Target, a hemerythrin-like metal-binding protein from Propionivibrio: MDMQLAEWSDKLEFGLPRIDSQHKQLFDLAATFAGNGDQIRVMKSLVMLSNYAKVHLRDEEEMLASLKYPELEAHKRLHAEFKDMLIKLLDNARQLSLDEIAKEVQYLIYGWFYNHIMQADVEYVPWVRTHSLKALG

Starting design, an 85-residue minibinder: MSILEEIEEKLEEYLSENDFDVLASVLLDDDDDDDDNDRLVYVFERSADGEAFFLVIDGDGDVVDASEHGLDPEEYDEIVREILQ

Backbone model:
Amino acid sequence: MDMQLAEWSDKLEFGLPRIDSQHKQLFDLAATFAGNGDQIRVMKSLVMLSNYAKVHLRDEEEMLASLKYPELEAHKRLHAEFKDMLIKLLDNARQLSLDEIAKEVQYLIYGWFYNHIMQADVEYVPWVRTHSLKALG
Amino acid sequence: MSILEEIEEKLEEYLSENDFDVLASVLLDDDDDDDDNDRLVYVFERSADGEAFFLVIDGDGDVVDASEHGLDPEEYDEIVREILQ
């Protein structure tokens, strides 16, 4: 897998407003890590990022489950990898400089998560579009 | 209720009762049964002086990391005792 680093751009939008907004917010949160401040501020920011990511992943999985997406379990395994990376970052945060933490967050979001959107999330889009039109009000 | 969910409730109660404000928190757990990777993390501040702290708690309920200063040893021991009882 080629790990390309990319900032947010509109090409990442699927036309699913809630999912698109949550994806963008993760990139916005990652952008707040600038390699300055102090350990407590950085830990607070990591905890906030982690919590938002947890909520987003759960919301996405619940949406896919409600639509009976056939590859949901494989998709959940990718999300488990992401959660493991968050845990490792939280475990190591005290031992890293603020610059190193910022770089790790950039790798996590602009690298791993960007590629997850472009390679895995993109695969569920046709299914969601086909199966989610029933609640247009 | 998991061990970490019980600790979360006790910690929220302790912090509120002792004039700490929670700044951020997260419970990271897997849907599978592997507790080795679970973490509960809190960032909080004491209202009286604005001093801020964090705690990292693993799936066994053990504090595995904490901020290096701000709480004296007796204060730290009391928090741990209250949440692990």

The site lay on the target's helices, where the hydrophobic I40, M43, V47 and I87 sat among polar and charged residues such as Q39, K44, K54, D91 and R94. The starting binder met it with four strands. From the first two, L23, A24, V26, V41 and V43 covered the target's surface from M43 to N51, while L28 and R39 rested on target I87. On the third, A52 and F54 lay against target I40. Binder R39 and D65 formed salt bridges with target D91 and R94, respectively.

All structures were predicted, and each binding outcome came from a computed assessment of the interface rather than from measurement. Each trial was built on, and compared with, the best design so far, called the incumbent.

## Trial 1: strands 1 and 2

With L23Y + L27I + V43T, computed binding went down sharply. Binder V43 had packed against target M43, K44 and V47, but threonine kept only K44, and binder A24 also lost target V47. Threonine resembles valine with a methyl exchanged for a hydroxyl, plausibly a poor fit for this hydrophobic patch. Binder Y23 still lay on target K44 and I27 kept the backbone hydrogen bond to target K54, though neither could be cleared of blame.

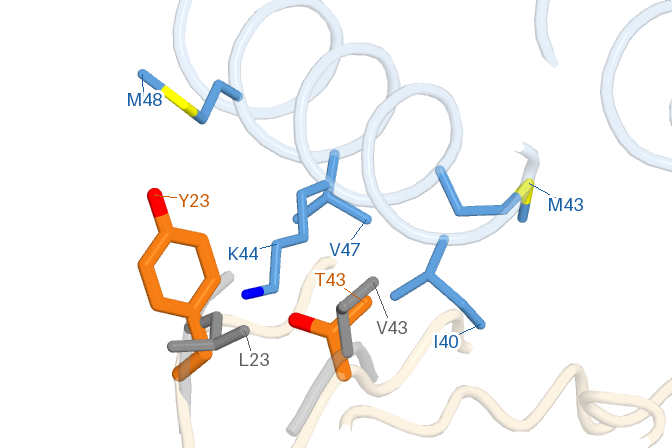
Binder V43T and L23Y beside target I40, M43, K44, V47 and M48, with old side chains gray, new ones orange and target residues blue. Only one of the repeated predictions is pictured each time, with dashes for its possible hydrogen bonds; the text goes by what most predictions agree on, which may be fewer bonds.

## Trial 2: strands 1 and 3 and a loop

V26E + F54L + E68K sent computed binding far down, and the binder could no longer be placed reliably. Binder V26 had nestled against target V47, S50 and N51, where a carboxylate would probably be costly to bury. Leucine also offered less surface than binder F54 had spread over target Q39, I40 and M43. Binder E68 had only grazed target R94. Without a dependable structure, these explanations remained conjecture.

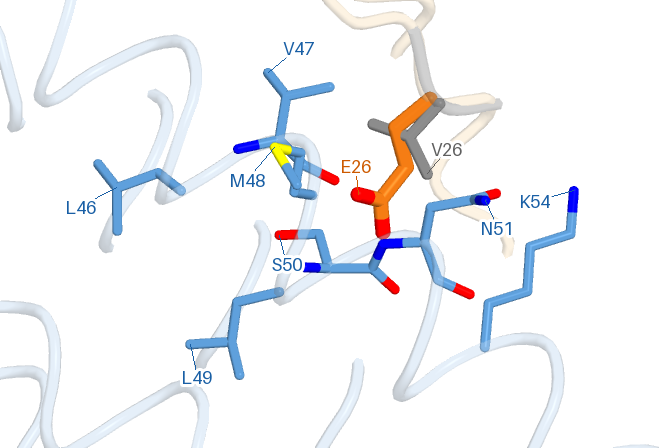
Binder V26E, laid onto the earlier design's pose, near target V47, S50, N51 and K54.

## Trial 3: strand 4

D65N alone made computed binding go up. The binder's aspartate had formed a salt bridge with target R94; asparagine instead packed against target D91 and hydrogen-bonded to its backbone. Elsewhere, binder D30 gained a salt bridge with target K83. An amide can donate a hydrogen bond and carries no charge to repel D91, which may have outweighed the lost ion pair. This design became the incumbent.

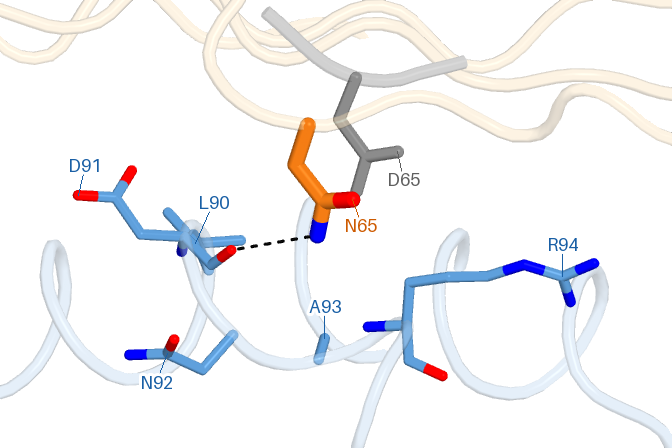
Binder D65N beside target residues L90 through R94.

## Trial 4: strands 2 and 4

After R39A + N65F + A66I, computed binding went down steeply, with no trustworthy pose. Alanine could replace neither binder R39's packing on target I87 nor its salt bridge with target D91, and a phenylalanine side chain could not supply binder N65's hydrogen bond. Binder A66 had been marginal to the interface. Removing both polar links to D91 was a plausible cause, and the incumbent stood.

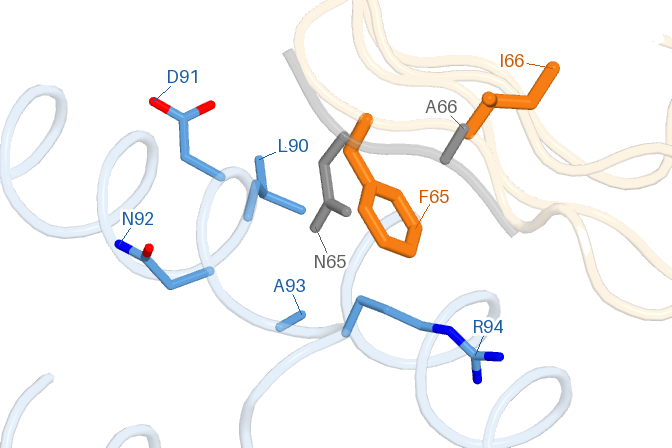
Binder N65F and A66I, laid onto the earlier design's pose, beside target residues L90 through R94.

## Trial 5: strands 1 and 3

Computed binding went up with S25N + F54W. Binder W54 kept the phenylalanine's contacts with target Q39, M43 and R94 and extended to A93. Position 25 gave up a backbone hydrogen bond to target N51, while binder A24 gained packing on target K44 and binder N37 a backbone hydrogen bond to target K83. The larger ring probably filled the space between the target's helices better, although it was not tested alone. Both substitutions were carried forward.

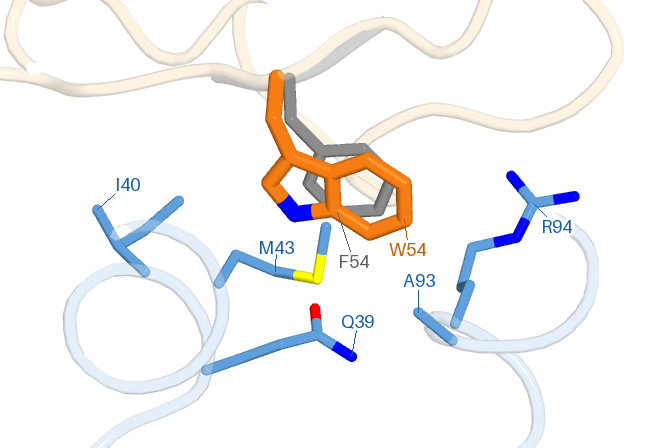
Binder F54W among target Q39, I40, M43, A93 and R94.

## Trial 6: strands 3 and 4

A52G + A66K + S67F also moved computed binding up. Binder S67 had hardly reached the target, whereas F67 packed on target Q39, I40 and R94, and binder W54 gained a hydrogen bond to Q39. Glycine at 52 surrendered most of the contact with target I40, and K66 stayed peripheral. The added aromatic surface was the likeliest contributor, but the three were kept as a set in the new incumbent.

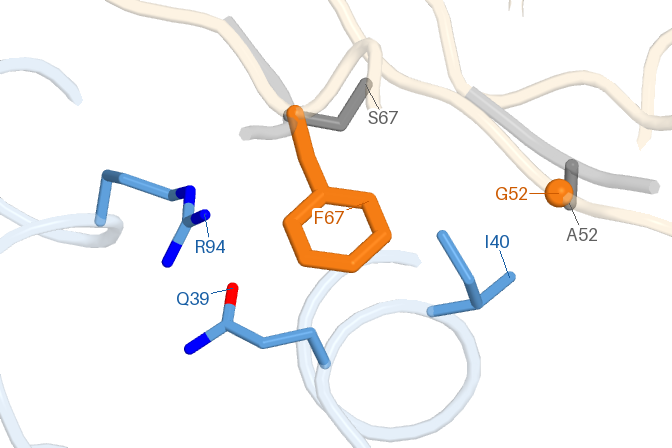
Binder S67F and A52G near target Q39, I40 and R94.

## Trial 7: strands 1 and 4 and a loop

For L23S + N37R + N65D, computed binding went down by a wide margin. Binder S23 no longer held target K44. Binder R37 traded a hydrogen bond to target D84 and packing on I87 for a salt bridge with D84. Binder D65 recovered the salt bridge with target R94 but lost the hydrogen bonds to D91 and Q95. As in trial 3, an extra ion pair did not mean better predicted binding, and the shortened side chain at 23 may have added to the loss.

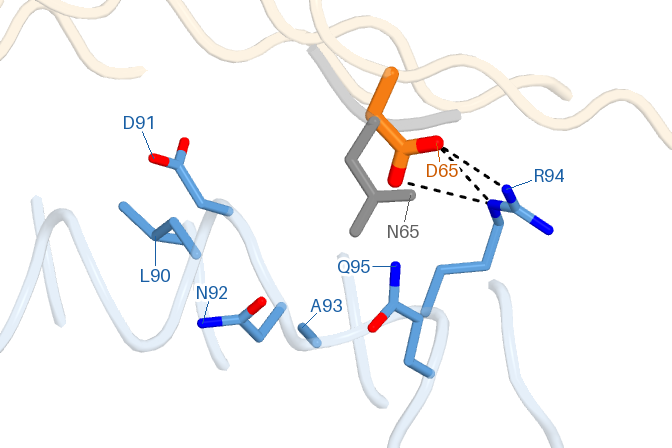
Binder N65D beside target residues L90 through Q95.

## Trial 8: strand 2

The pair R39Y + V43A drove computed binding far down and left the binder's position uncertain. Tyrosine lacked the positive charge that binder R39 had offered target D91. Alanine was probably too short to cover target M43, K44 and V47 as binder V43 had. Both positions had figured in earlier large losses, but their separate costs could not be resolved.

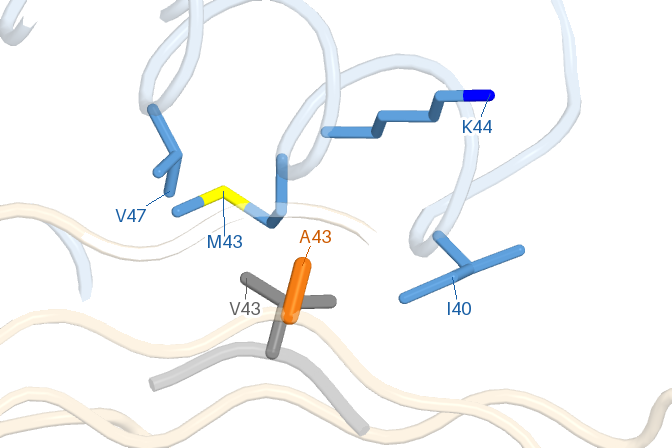
Binder V43A facing target I40, M43, K44 and V47.

## Trial 9: strands 3 and 4

Computed binding went down with F53I + N65E. Binder position 53 only brushed target I40 before and after. Binder E65 packed on target D91 and R94 but lacked asparagine's hydrogen bonds to D91 and Q95; binder V41 also lost target L90, and W54 its hydrogen bond to target Q39. The result again suggested that an acid was unwelcome beside D91, even on a longer side chain.

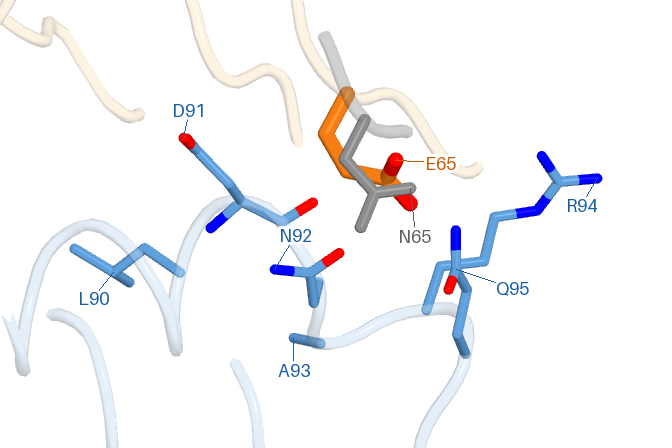
Binder N65E beside target residues L90 through Q95.

## Trial 10: strands 3 and 4

V56M + F67T took computed binding down. Binder M56 packed on target L90 and D91, which valine had scarcely reached. However, T67 gave up the phenylalanine's packing on target Q39, I40 and R94, while binder W54 lost target A93 and its hydrogen bond to Q39. The new methionine contacts apparently did not make up for the thinner coverage around W54.

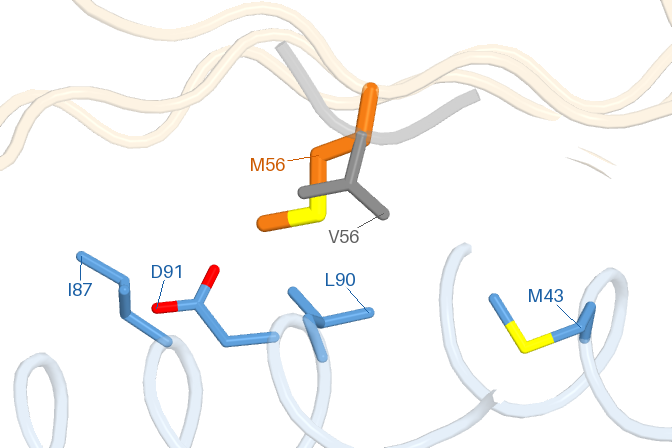
Binder V56M near target M43, I87, L90 and D91.

## Trial 11: strands 1 and 4

With N25S + L28Q + F67I, computed binding went down heavily. Binder L28 had packed on target K54 and L86, but glutamine lay on I87 instead. Binder I67 made no lasting contact, and position 25 remained marginal. Binder N65 also lost its hydrogen bond to the backbone of target D91. A polar group in place of the leucine and a short, branched side chain at 67 could each have contributed.

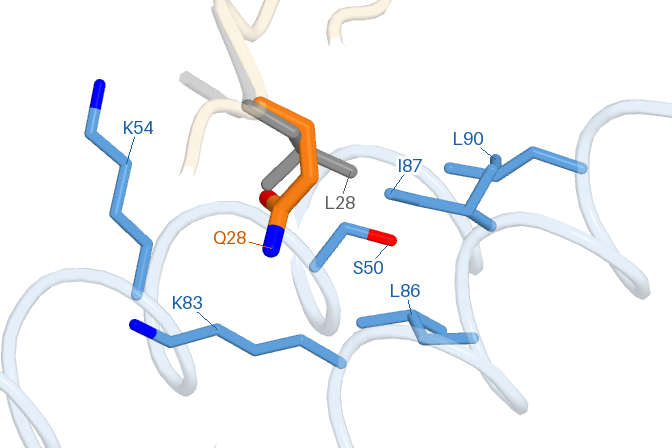
Binder L28Q among target S50, K54, K83, L86, I87 and L90.

## Trial 12: a loop and strand 4

N37R + N65S left computed binding essentially unchanged. Binder R37 formed a salt bridge with target D84, and S65 still packed on target D91 without asparagine's hydrogen bonds. Unless the effects cancelled, this suggested that being small and uncharged mattered more at 65 than those particular bonds. It also made N37R a less likely cause of the drop in trial 7. Neither substitution was kept.

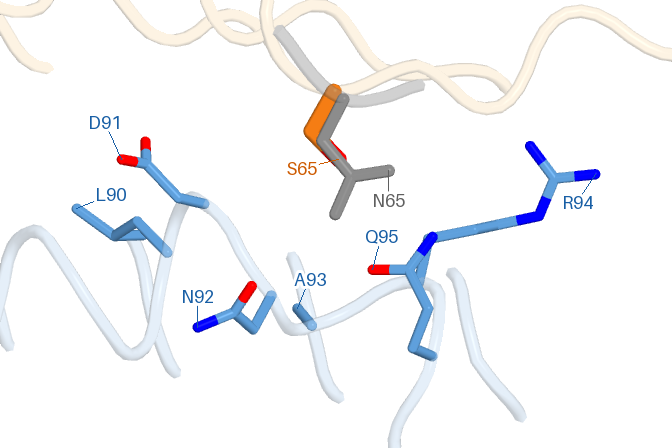
Binder N65S beside target residues L90 through Q95.

## Trial 13: strand 4, a loop and helix 2

Following F67Q + H69D + E82V, computed binding went up. Binder Q67 kept only the packing on target R94, but D69 formed a salt bridge with that arginine, where histidine had made no stable contact. Binder W54 now packed on target Q39 and I40, though without its hydrogen bond, and N65 gained a hydrogen bond to the backbone of R94. Binder V82 lay away from the interface. An acid at 69 may have engaged R94 without the penalty suspected at 65. All three substitutions entered the incumbent.

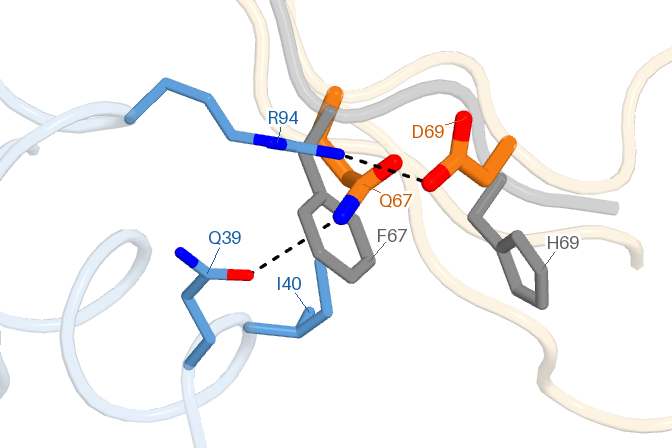
Binder F67Q and H69D near target Q39, I40 and R94.

## Trial 14: strands 1 and 3

L23E + N25E + W54Y pushed computed binding far down. Binder W54 had spanned target Q39, I40, M43, A93 and R94; tyrosine packed only on M43, with a hydrogen bond to the backbone of R94. Binder E23 touched target K44 without forming a salt bridge, and E25 remained at the fringe. Losing the broad indole surface seemed the clearest cost, though the added charges may also have mattered.

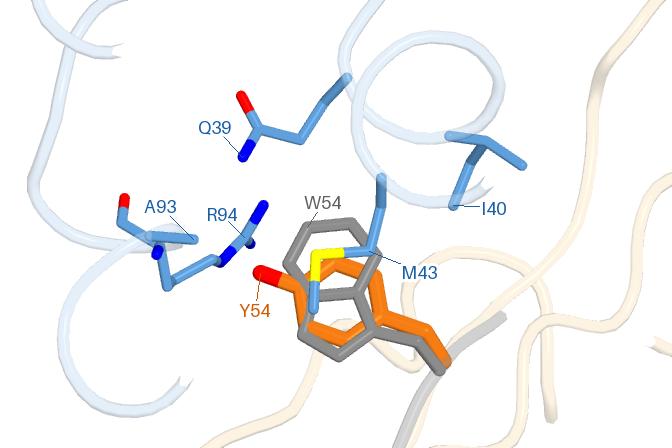
Binder W54Y among target Q39, I40, M43, A93 and R94.

## Trial 15: strands 1 and 2

Computed binding went down markedly for L23E + L28Q + V41I. Binder I41 added target L90 to its contacts and E23 added target V47, but Q28 lost the leucine's packing on target K54, L86 and I87. Binder A24 and V26 both came off V47, while N25 gained hydrogen bonds to target S50 and K54. Strand 1 appeared to have exchanged hydrophobic packing for polar contacts, to its disadvantage.

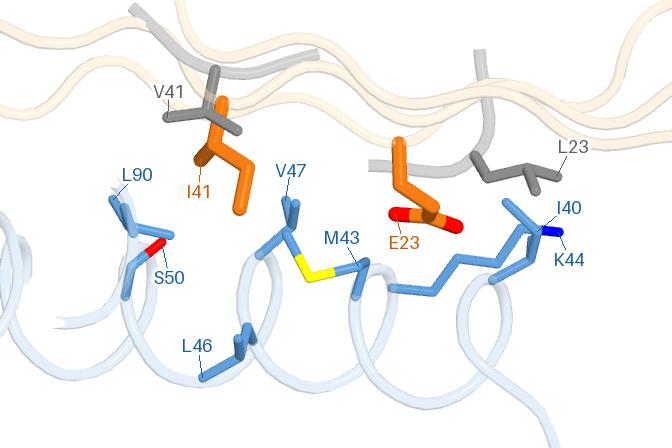
Binder V41I and L23E near target K44, V47 and L90.

## Trial 16: strands 1, 3 and 4

With L23M + F53Y + V64L, computed binding went down. Binder M23 kept target K44 and reached I40, while positions 53 and 64 stayed on the periphery. Binder N65, although unchanged, lost its hydrogen bonds to the backbones of target D91 and R94. The neighbouring V64L may have disturbed it, but the substituted residues' own contacts did not explain the decline.

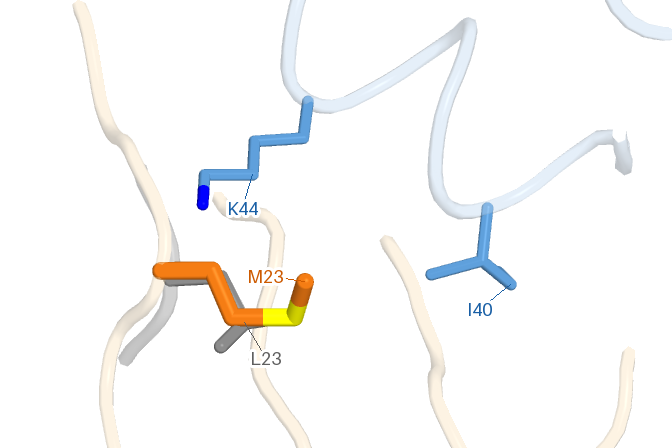
Binder L23M beside target I40 and K44.

## The final design

The best design was that of trial 13: MSILEEIEEKLEEYLSENDFDVLANVLLDDDDDDDDNDRLVYVFERSADGEGFWLVIDGDGDVVNKQEDGLDPEEYDEIVRVILQ

It carried S25N + A52G + F54W + D65N + A66K + S67Q + H69D + E82V. Its computed binding was far above that of the start, and its interface was predicted with confidence.

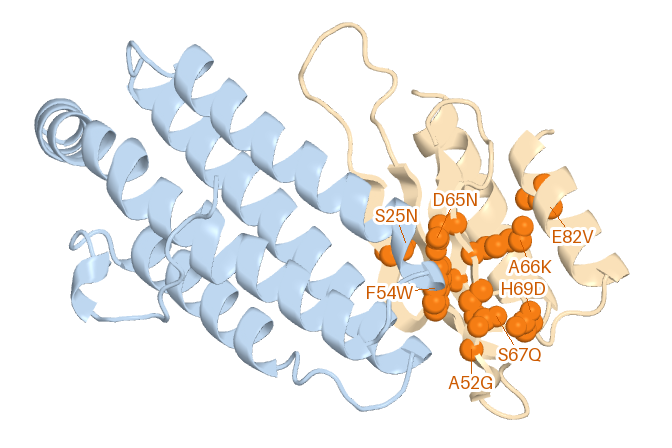
The final complex, with the target pale blue, the binder pale orange and side chains that differ from the start as orange spheres.

## What this target wanted

The predictions favored hydrophobic coverage of target M43, V47 and the stalk of K44, supplied by binder L23, A24, V26, V41 and V43, with binder L28 against target L86 and I87. At binder position 54 they favored a large aromatic, tryptophan, bridging from target Q39 and I40 to A93 and R94.

Around target D91 and R94, the placement of charge appeared to matter. The preferred binder had arginine at 39 paired with D91, a small neutral polar residue at 65, and aspartate at 69 paired with R94. Phenylalanine or glutamine at 67 also packed against R94, which threonine and isoleucine did not.

Computed binding went down in designs with an acid at 65, a replacement for L23 or R39, a polar residue at 26, 28 or 43, alanine at 43, or leucine or tyrosine at 54. Only D65N was tested alone, so the preference for asparagine over aspartate at 65 was the firmest lesson, and the rest were inferred from combinations.